Side-chain substitutions in a minibinder against alkyl hydroperoxide reductase

The target was alkyl hydroperoxide reductase from Persicobacter, possibly a single domain of it.

Target sequence: MESLSISLESITSIVKDHKLLLLLFYNNDCLGCTGRAIPFAHQLNQEFPELKVVGVHSNFGKRAAHNEQELLSIFRTAQAPFELFIDVDHQLYDALNCEGTPHWALFDVRGEQLLSVFGSQGNAQNRLLYFLEEYFQDV

Starting binder sequence: NPPPADENDPYVFQIYSLDEVTAWVEFMAEYMLLSDEQLRLLGEILEFFEAGDWEAYYAKQREFGRLFQQQ

Folding the sequences together gives this model.
Amino acid sequence: MESLSISLESITSIVKDHKLLLLLFYNNDCLGCTGRAIPFAHQLNQEFPELKVVGVHSNFGKRAAHNEQELLSIFRTAQAPFELFIDVDHQLYDALNCEGTPHWALFDVRGEQLLSVFGSQGNAQNRLLYFLEEYFQDV
Amino acid sequence: NPPPADENDPYVFQIYSLDEVTAWVEFMAEYMLLSDEQLRLLGEILEFFEAGDWEAYYAKQREFGRLFQQQ
Repeated sequence: MESLSISLESITSIVKDHKLLLLLFYNNDCLGCTGRAIPFAHQLNQEFPELKVVGVHSNFGKRAAHNEQELLSIFRTAQAPFELFIDVDHQLYDALNCEGTPHWALFDVRGEQLLSVFGSQGNAQNRLLYFLEEYFQDV
Repeated sequence: NPPPADENDPYVFQIYSLDEVTAWVEFMAEYMLLSDEQLRLLGEILEFFEAGDWEAYYAKQREFGRLFQQQ
């Protein structure tokens, strides 16, 4: 990982070899993120080969990750299940009108946002799964 | 199938099939930094799901979540 930063301008380059990009806005201190959303994001990444999944650590004051070591501190072997980015001062979070962590944002290859869902409870994650199943049903 | 998870309980979430809970347990054990006690609780969660003991299953999910948050 040569760069951990992410912005709206990064989205199309990140998705490049896939059909869709899923951003998971999370925080290492958020139970719903680390106990529910990250496992679910990994599952989606495995189920849909044409979906790119990345995590975006939303920095909020003292709840911040400043480097790769801090990002990876929640993982047993310092190996992330998918690519992770740092959202410095929660700038991307704010630009996409996220409602808290976890928040799911889905984009196509042109950078158009297709879905925005807040939360890690069954209703939020089921909306995301049903959208992806319908989108990829021909595969 | 387990009864609906309490939507207001931050430590439990709805999983409908043995395949899904197995995948979740395997992910947590493979990727997350867990204590030996948390690893044992993951095993118990899977066993109670297999047995259809939903009260015990949800109780162990809740116990796991509380310990996970305290790390």

All structures and outcomes described here were computed, and none was tested in the laboratory.

The first mutant changed the binder's Glu30 to Trp and Met32 to Trp. Glu30, in helix 1, hydrogen-bonded through its backbone to target Arg76, while Met32, in the following loop, lay against target Ile74 and Phe75. Computed binding went down, and the starting sequence remained the working design. Trp30 kept the backbone bond and Trp32 added contacts with target Thr34 and Ile38, but binder Leu33 lost its backbone bond to Ile74. The large rings may have crowded this turn.

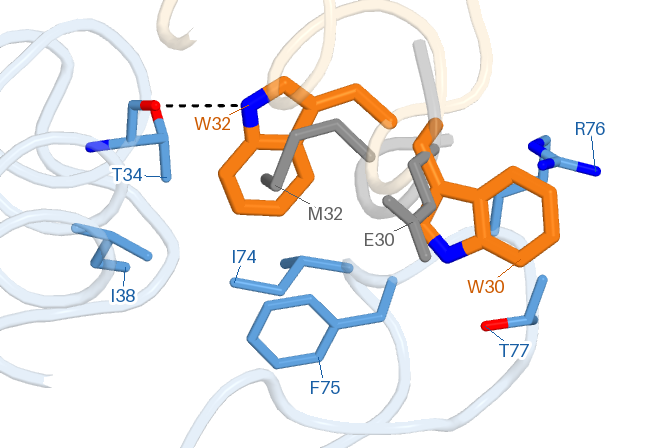
Met32 to Trp and Glu30 to Trp near target Thr34, Ile38, Ile74, Phe75 and Arg76, with old side chains gray, new ones orange and target residues blue. The close-ups each come from a single predicted structure, whose polar contacts are dashed; the text goes by what most predictions agree on, which may be fewer bonds.

Two binder loop substitutions came next, Ile15 to Met and Leu33 to Pro. Ile15 had no lasting target contact, whereas Leu33 touched target Arg76 and shared a backbone hydrogen bond with Ile74. The pair was predicted to boost binding and entered the working design. Met15 made no stable contact either, and Pro33, which lacks an amide hydrogen, kept only the contact with Arg76. Proline may have stiffened the loop, but the contacts did not explain the gain.

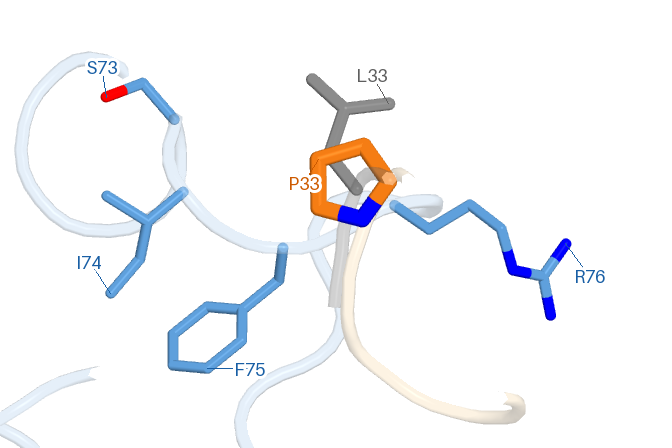
Leu33 to Pro beside target Ile74, Phe75 and Arg76.

The third mutant combined Tyr16 to Asp, Phe68 to Tyr and Gln69 to Ala. Loop residue Tyr16 hydrogen-bonded to target Asn126. In helix 3, Phe68 covered target Leu31, Thr34 and Gly35, and Gln69 also met Leu31. Computed binding went up, and all three were retained. Asp16 and Ala69 only grazed their partners, while Tyr68 preserved the ring contacts and added a hydrogen bond to Thr34. The hydroxyl may have contributed, although its effect was not isolated.

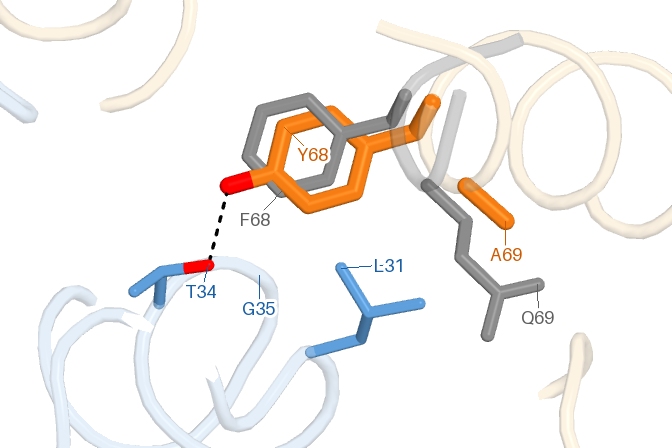
Phe68 to Tyr and Gln69 to Ala near target Leu31, Thr34 and Gly35.

Changing Gln70 to Ala shortened a helix 3 side chain that had no regular partner on the target. This was predicted to be harmless, though without benefit, and was not kept. Ala70 likewise stayed clear of the target, which probably explained the indifference.

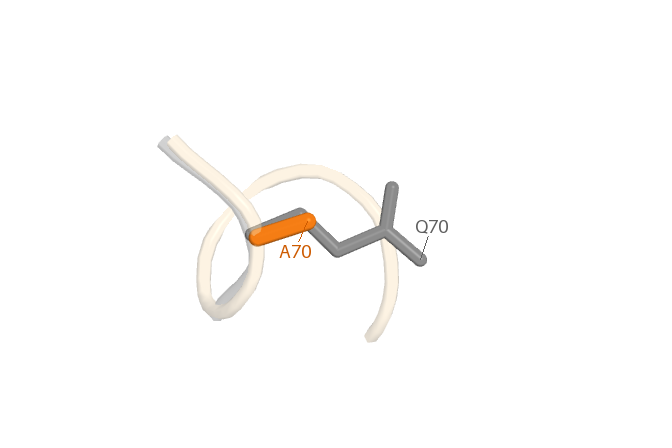
Gln70 to Ala, with no target residue near enough to draw.

In the binder's N-terminal loop, Phe13 rested on target Arg36. Substituting Phe13 to His left computed binding about level, so Phe stayed. His13 held the same contact, and binder Pro10 and Val12 gained backbone hydrogen bonds to Arg36. A smaller, more polar ring apparently served equally well.

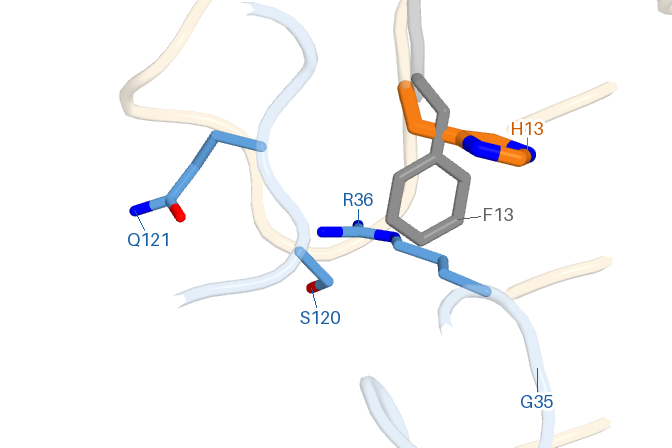
Phe13 to His near target Gly35, Arg36, Ser120 and Gln121.

The sixth mutant carried Asp16 to Gln, Tyr31 to Leu and Met32 to Ile. Asp16 brushed target Asn126 and Met32 lay on target Phe75. Tyr31, at the end of helix 1, pressed against target His42 and Pro81 and bonded backbone to backbone with Arg76. The set was expected to hurt binding severely and was discarded. Gln16 still brushed Asn126, and Ile32 kept Phe75 and gained a backbone bond to Arg76. Leu31 retained its backbone bond but lost His42 and Pro81, making the missing ring a plausible cause.

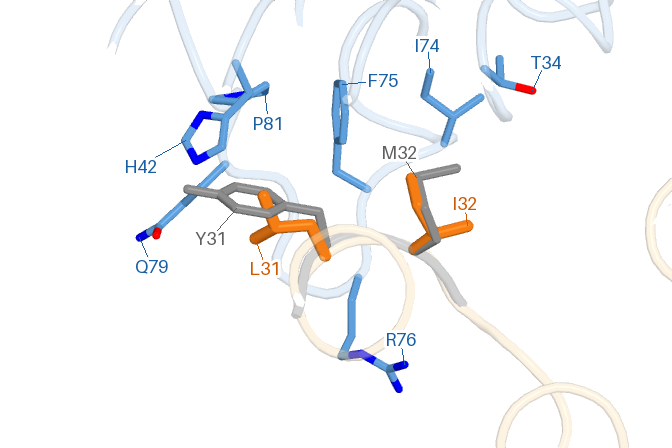
Tyr31 to Leu and Met32 to Ile near target His42, Phe75, Arg76 and Pro81.

Phe13 to Gln again altered the binder side chain lying on target Arg36. Computed binding hardly moved, and the working design stood. Gln13 also lay against the arginine, suggesting that this contact did not require an aromatic ring.

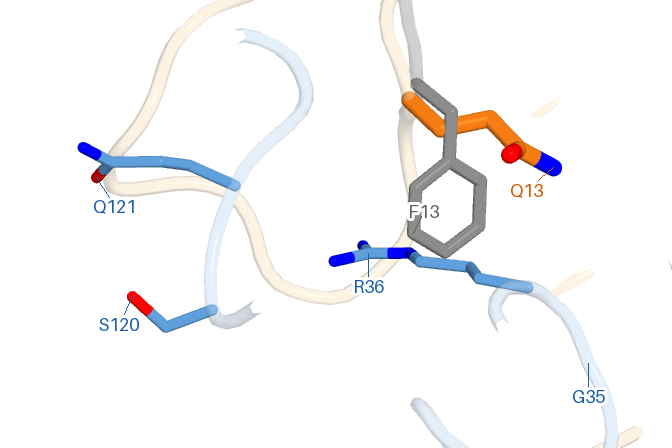
Phe13 to Gln near target Gly35, Arg36, Ser120 and Gln121.

Phe27 to Lys and Tyr31 to Ser were then made together in helix 1. Phe27 sat among target Ile38, Pro39, His42 and Pro81, sharing the last two with Tyr31. The substitutions were predicted to diminish binding greatly and were rejected. No reliable bound arrangement emerged. A charged chain and a small polar group were probably poor replacements for two rings on this largely nonpolar patch.

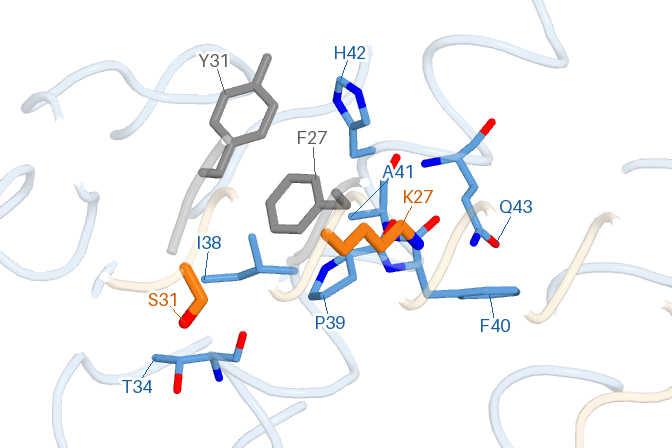
Tyr31 to Ser and Phe27 to Lys, overlaid on the earlier pose, near target Ile38, Pro39 and His42.

The ninth mutant had only Met32 to Asp, at the loop position touching target Phe75. Computed binding went down sharply, and Met was kept. The binder could not be placed with confidence, so its new contacts were unknown. A short carboxylate would be costly to bury against a phenyl ring, which may account for the loss.

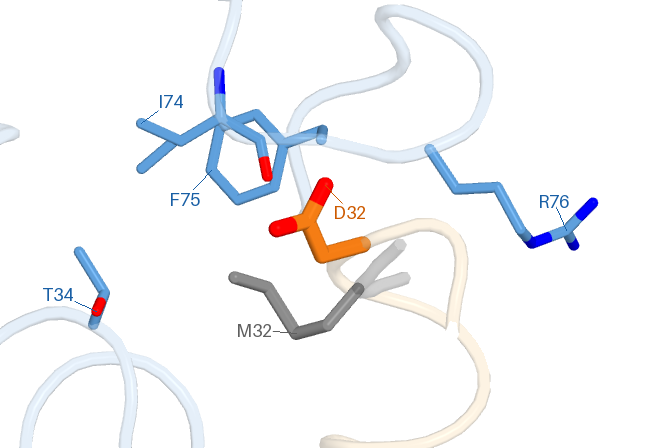
Met32 to Asp, overlaid on the earlier pose, near target Thr34, Ile74, Phe75 and Arg76.

Tyr31 to Phe removed the hydroxyl from the binder ring that met target His42 and Pro81. The substitution was expected neither to help nor to hurt, and was not adopted. Phe31 preserved both contacts and the backbone bond to target Arg76. Taken with the Leu and Ser mutants, this suggested that the ring was the useful part of the tyrosine.

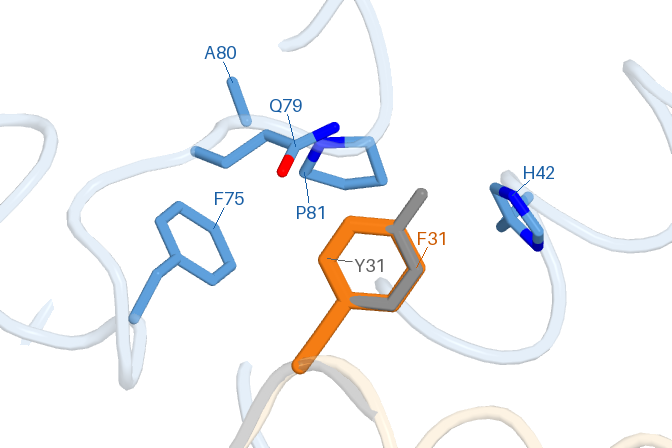
Tyr31 to Phe near target His42, Phe75 and Pro81.

The next mutant joined Ala23 to Lys, Phe27 to Ala and Tyr68 to Lys. In helix 1, Ala23 touched target Gln43 and Phe27 occupied the patch around target Pro39, while Tyr68 covered target Leu31, Thr34 and Gly35. This combination was predicted to be very harmful and was dropped. The binder shifted, leaving Lys23 without a stable partner, Ala27 on Gly35 and Lys68 bonded to the backbone of target Asn28. Binder Trp24 lost its hold on Gly35 and Pro39, and Tyr31 left Pro81. Removing two rings probably loosened the anchoring of the helices.

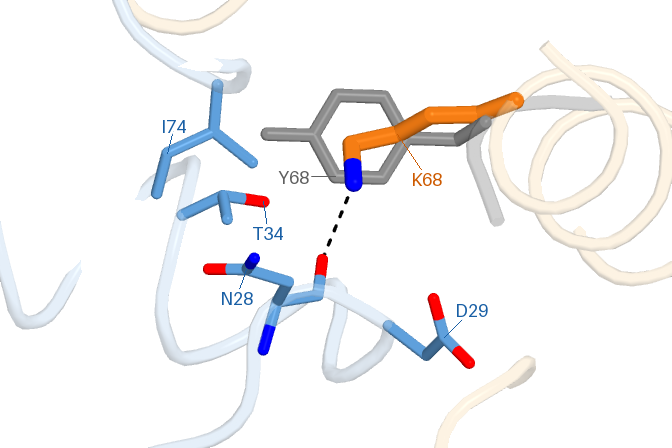
Tyr68 to Lys, with the old binder overlaid on the new pose, near target Asn28, Asp29, Thr34 and Ile74.

Ala23 to Ser, Trp24 to Leu and Tyr68 to Arg followed. Ala23 met target Gln43, Tyr68 hydrogen-bonded to target Thr34, and Trp24, in helix 1, lay on target Pro39 while bonding to the Gly35 backbone. Computed binding went down steeply, so none was carried forward. The modelled placement was too uncertain to assign contacts. Leucine cannot supply the indole's hydrogen bond or its broad face, though the other substitutions may also have mattered.

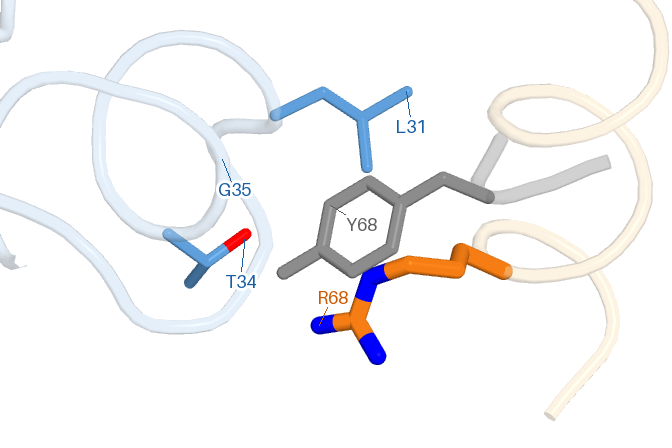
Tyr68 to Arg near target Leu31, Thr34 and Gly35.

The thirteenth mutant paired Glu20 to Gln with Tyr68 to Asn. Glu20, in helix 1, lightly touched target Phe40 and Gln43, and Tyr68 spanned target Leu31, Thr34 and Gly35. The pair was predicted to be harmless but no better, and was set aside. Gln20 skimmed target Arg36, Gln43 and Leu129, and Asn68 only skimmed Thr34. Binder Met28 left Gly35, while binder Phe13 reached it and Gln14 reached target Gly122. These gains may have compensated, but the ring at position 68 appeared dispensable.

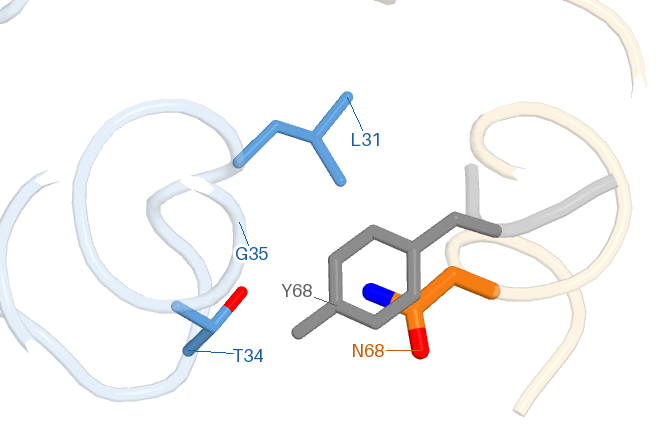
Tyr68 to Asn near target Leu31, Thr34 and Gly35.

Gly65 to Asn added a side chain at a helix 3 position with no persistent target contact. It was predicted to be helpful and became part of the working design. Asn65 made only a glancing contact with target Leu31, but binder Gln14 gained a backbone bond to target Arg36 and Met32 reached target Thr34. The benefit may have been indirect, since replacing a flexible glycine can steady a helix.

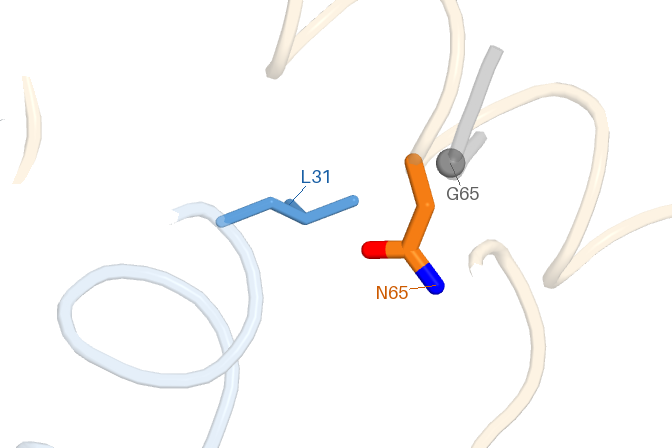
Gly65 to Asn beside target Leu31.

Glu7 to Met replaced an N-terminal loop residue that lay against target Gly122. Computed binding was essentially unchanged, and Glu was retained. Met7 made the same contact, so charge seemed unimportant there.

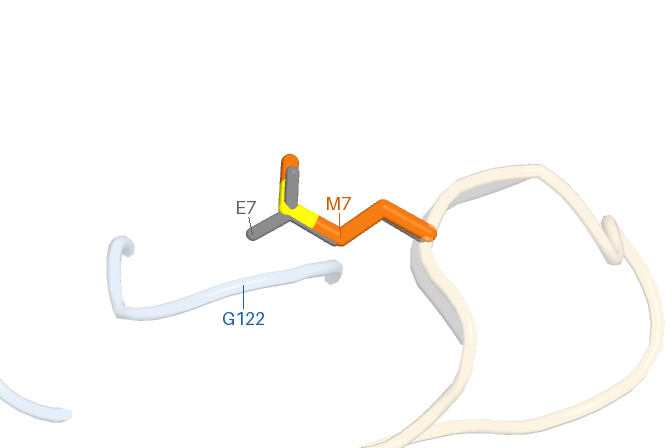
Glu7 to Met beside target Gly122.

Another mutant combined Met28 to Glu, Glu30 to Tyr and Asn65 to Leu. Met28, in helix 1, lay on target Gly35, Glu30 bonded through its backbone to target Arg76, and Asn65 grazed target Leu31. Together they were predicted to diminish binding and were not kept. Tyr30 held its bond and reached target Thr77, but Glu28 and Leu65 made only faint contacts. Binder Tyr68 lost its bond to target Thr34, and Ala69 left Leu31. A carboxylate replacing nonpolar contact with Gly35 was one possible cause.

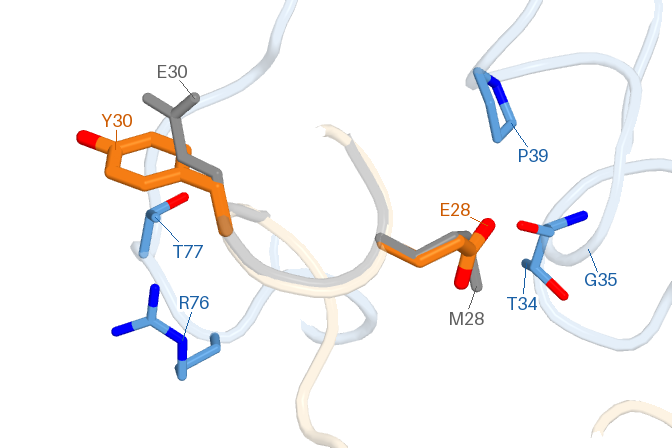
Met28 to Glu and Glu30 to Tyr near target Thr34, Gly35, Pro39, Arg76 and Thr77.

The best design overall was the fourteenth mutant, carrying Ile15 to Met, Tyr16 to Asp, Leu33 to Pro, Gly65 to Asn, Phe68 to Tyr and Gln69 to Ala. Its computed binding was far above that of the starting design, and its interface was modelled with confidence.

Final binder sequence: NPPPADENDPYVFQMDSLDEVTAWVEFMAEYMPLSDEQLRLLGEILEFFEAGDWEAYYAKQREFNRLYAQQ

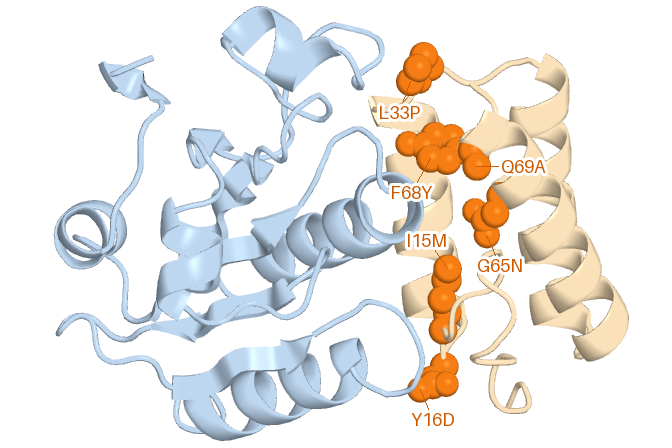
The final complex, with the target pale blue, the binder pale orange and the side chains that differ from the start as orange spheres.

For this target, the predictions favored a row of aromatic side chains on binder helix 1, with Trp24 at target Gly35 and Pro39, Phe27 among Ile38, Pro39, His42 and Pro81, and Tyr or Phe at position 31 against His42 and Pro81. Every mutant that removed one of these rings was predicted to bind far worse, although each also carried other substitutions. The clearest single result favored Met over Asp at binder position 32, facing target Phe75, and Met also seemed to suit position 28, on Gly35.

Backbone hydrogen bonds to target Arg36, Arg76 and Gln121 supported this core, while binder positions 7, 13 and 70 tolerated the replacements tried. In helix 3, the predictions favored Asn over Gly at position 65 and accepted Tyr or Asn at position 68, where Lys and Arg appeared only in much poorer combinations. Above all, they argued against shrinking the helix 1 rings or placing charge against the target's nonpolar surface.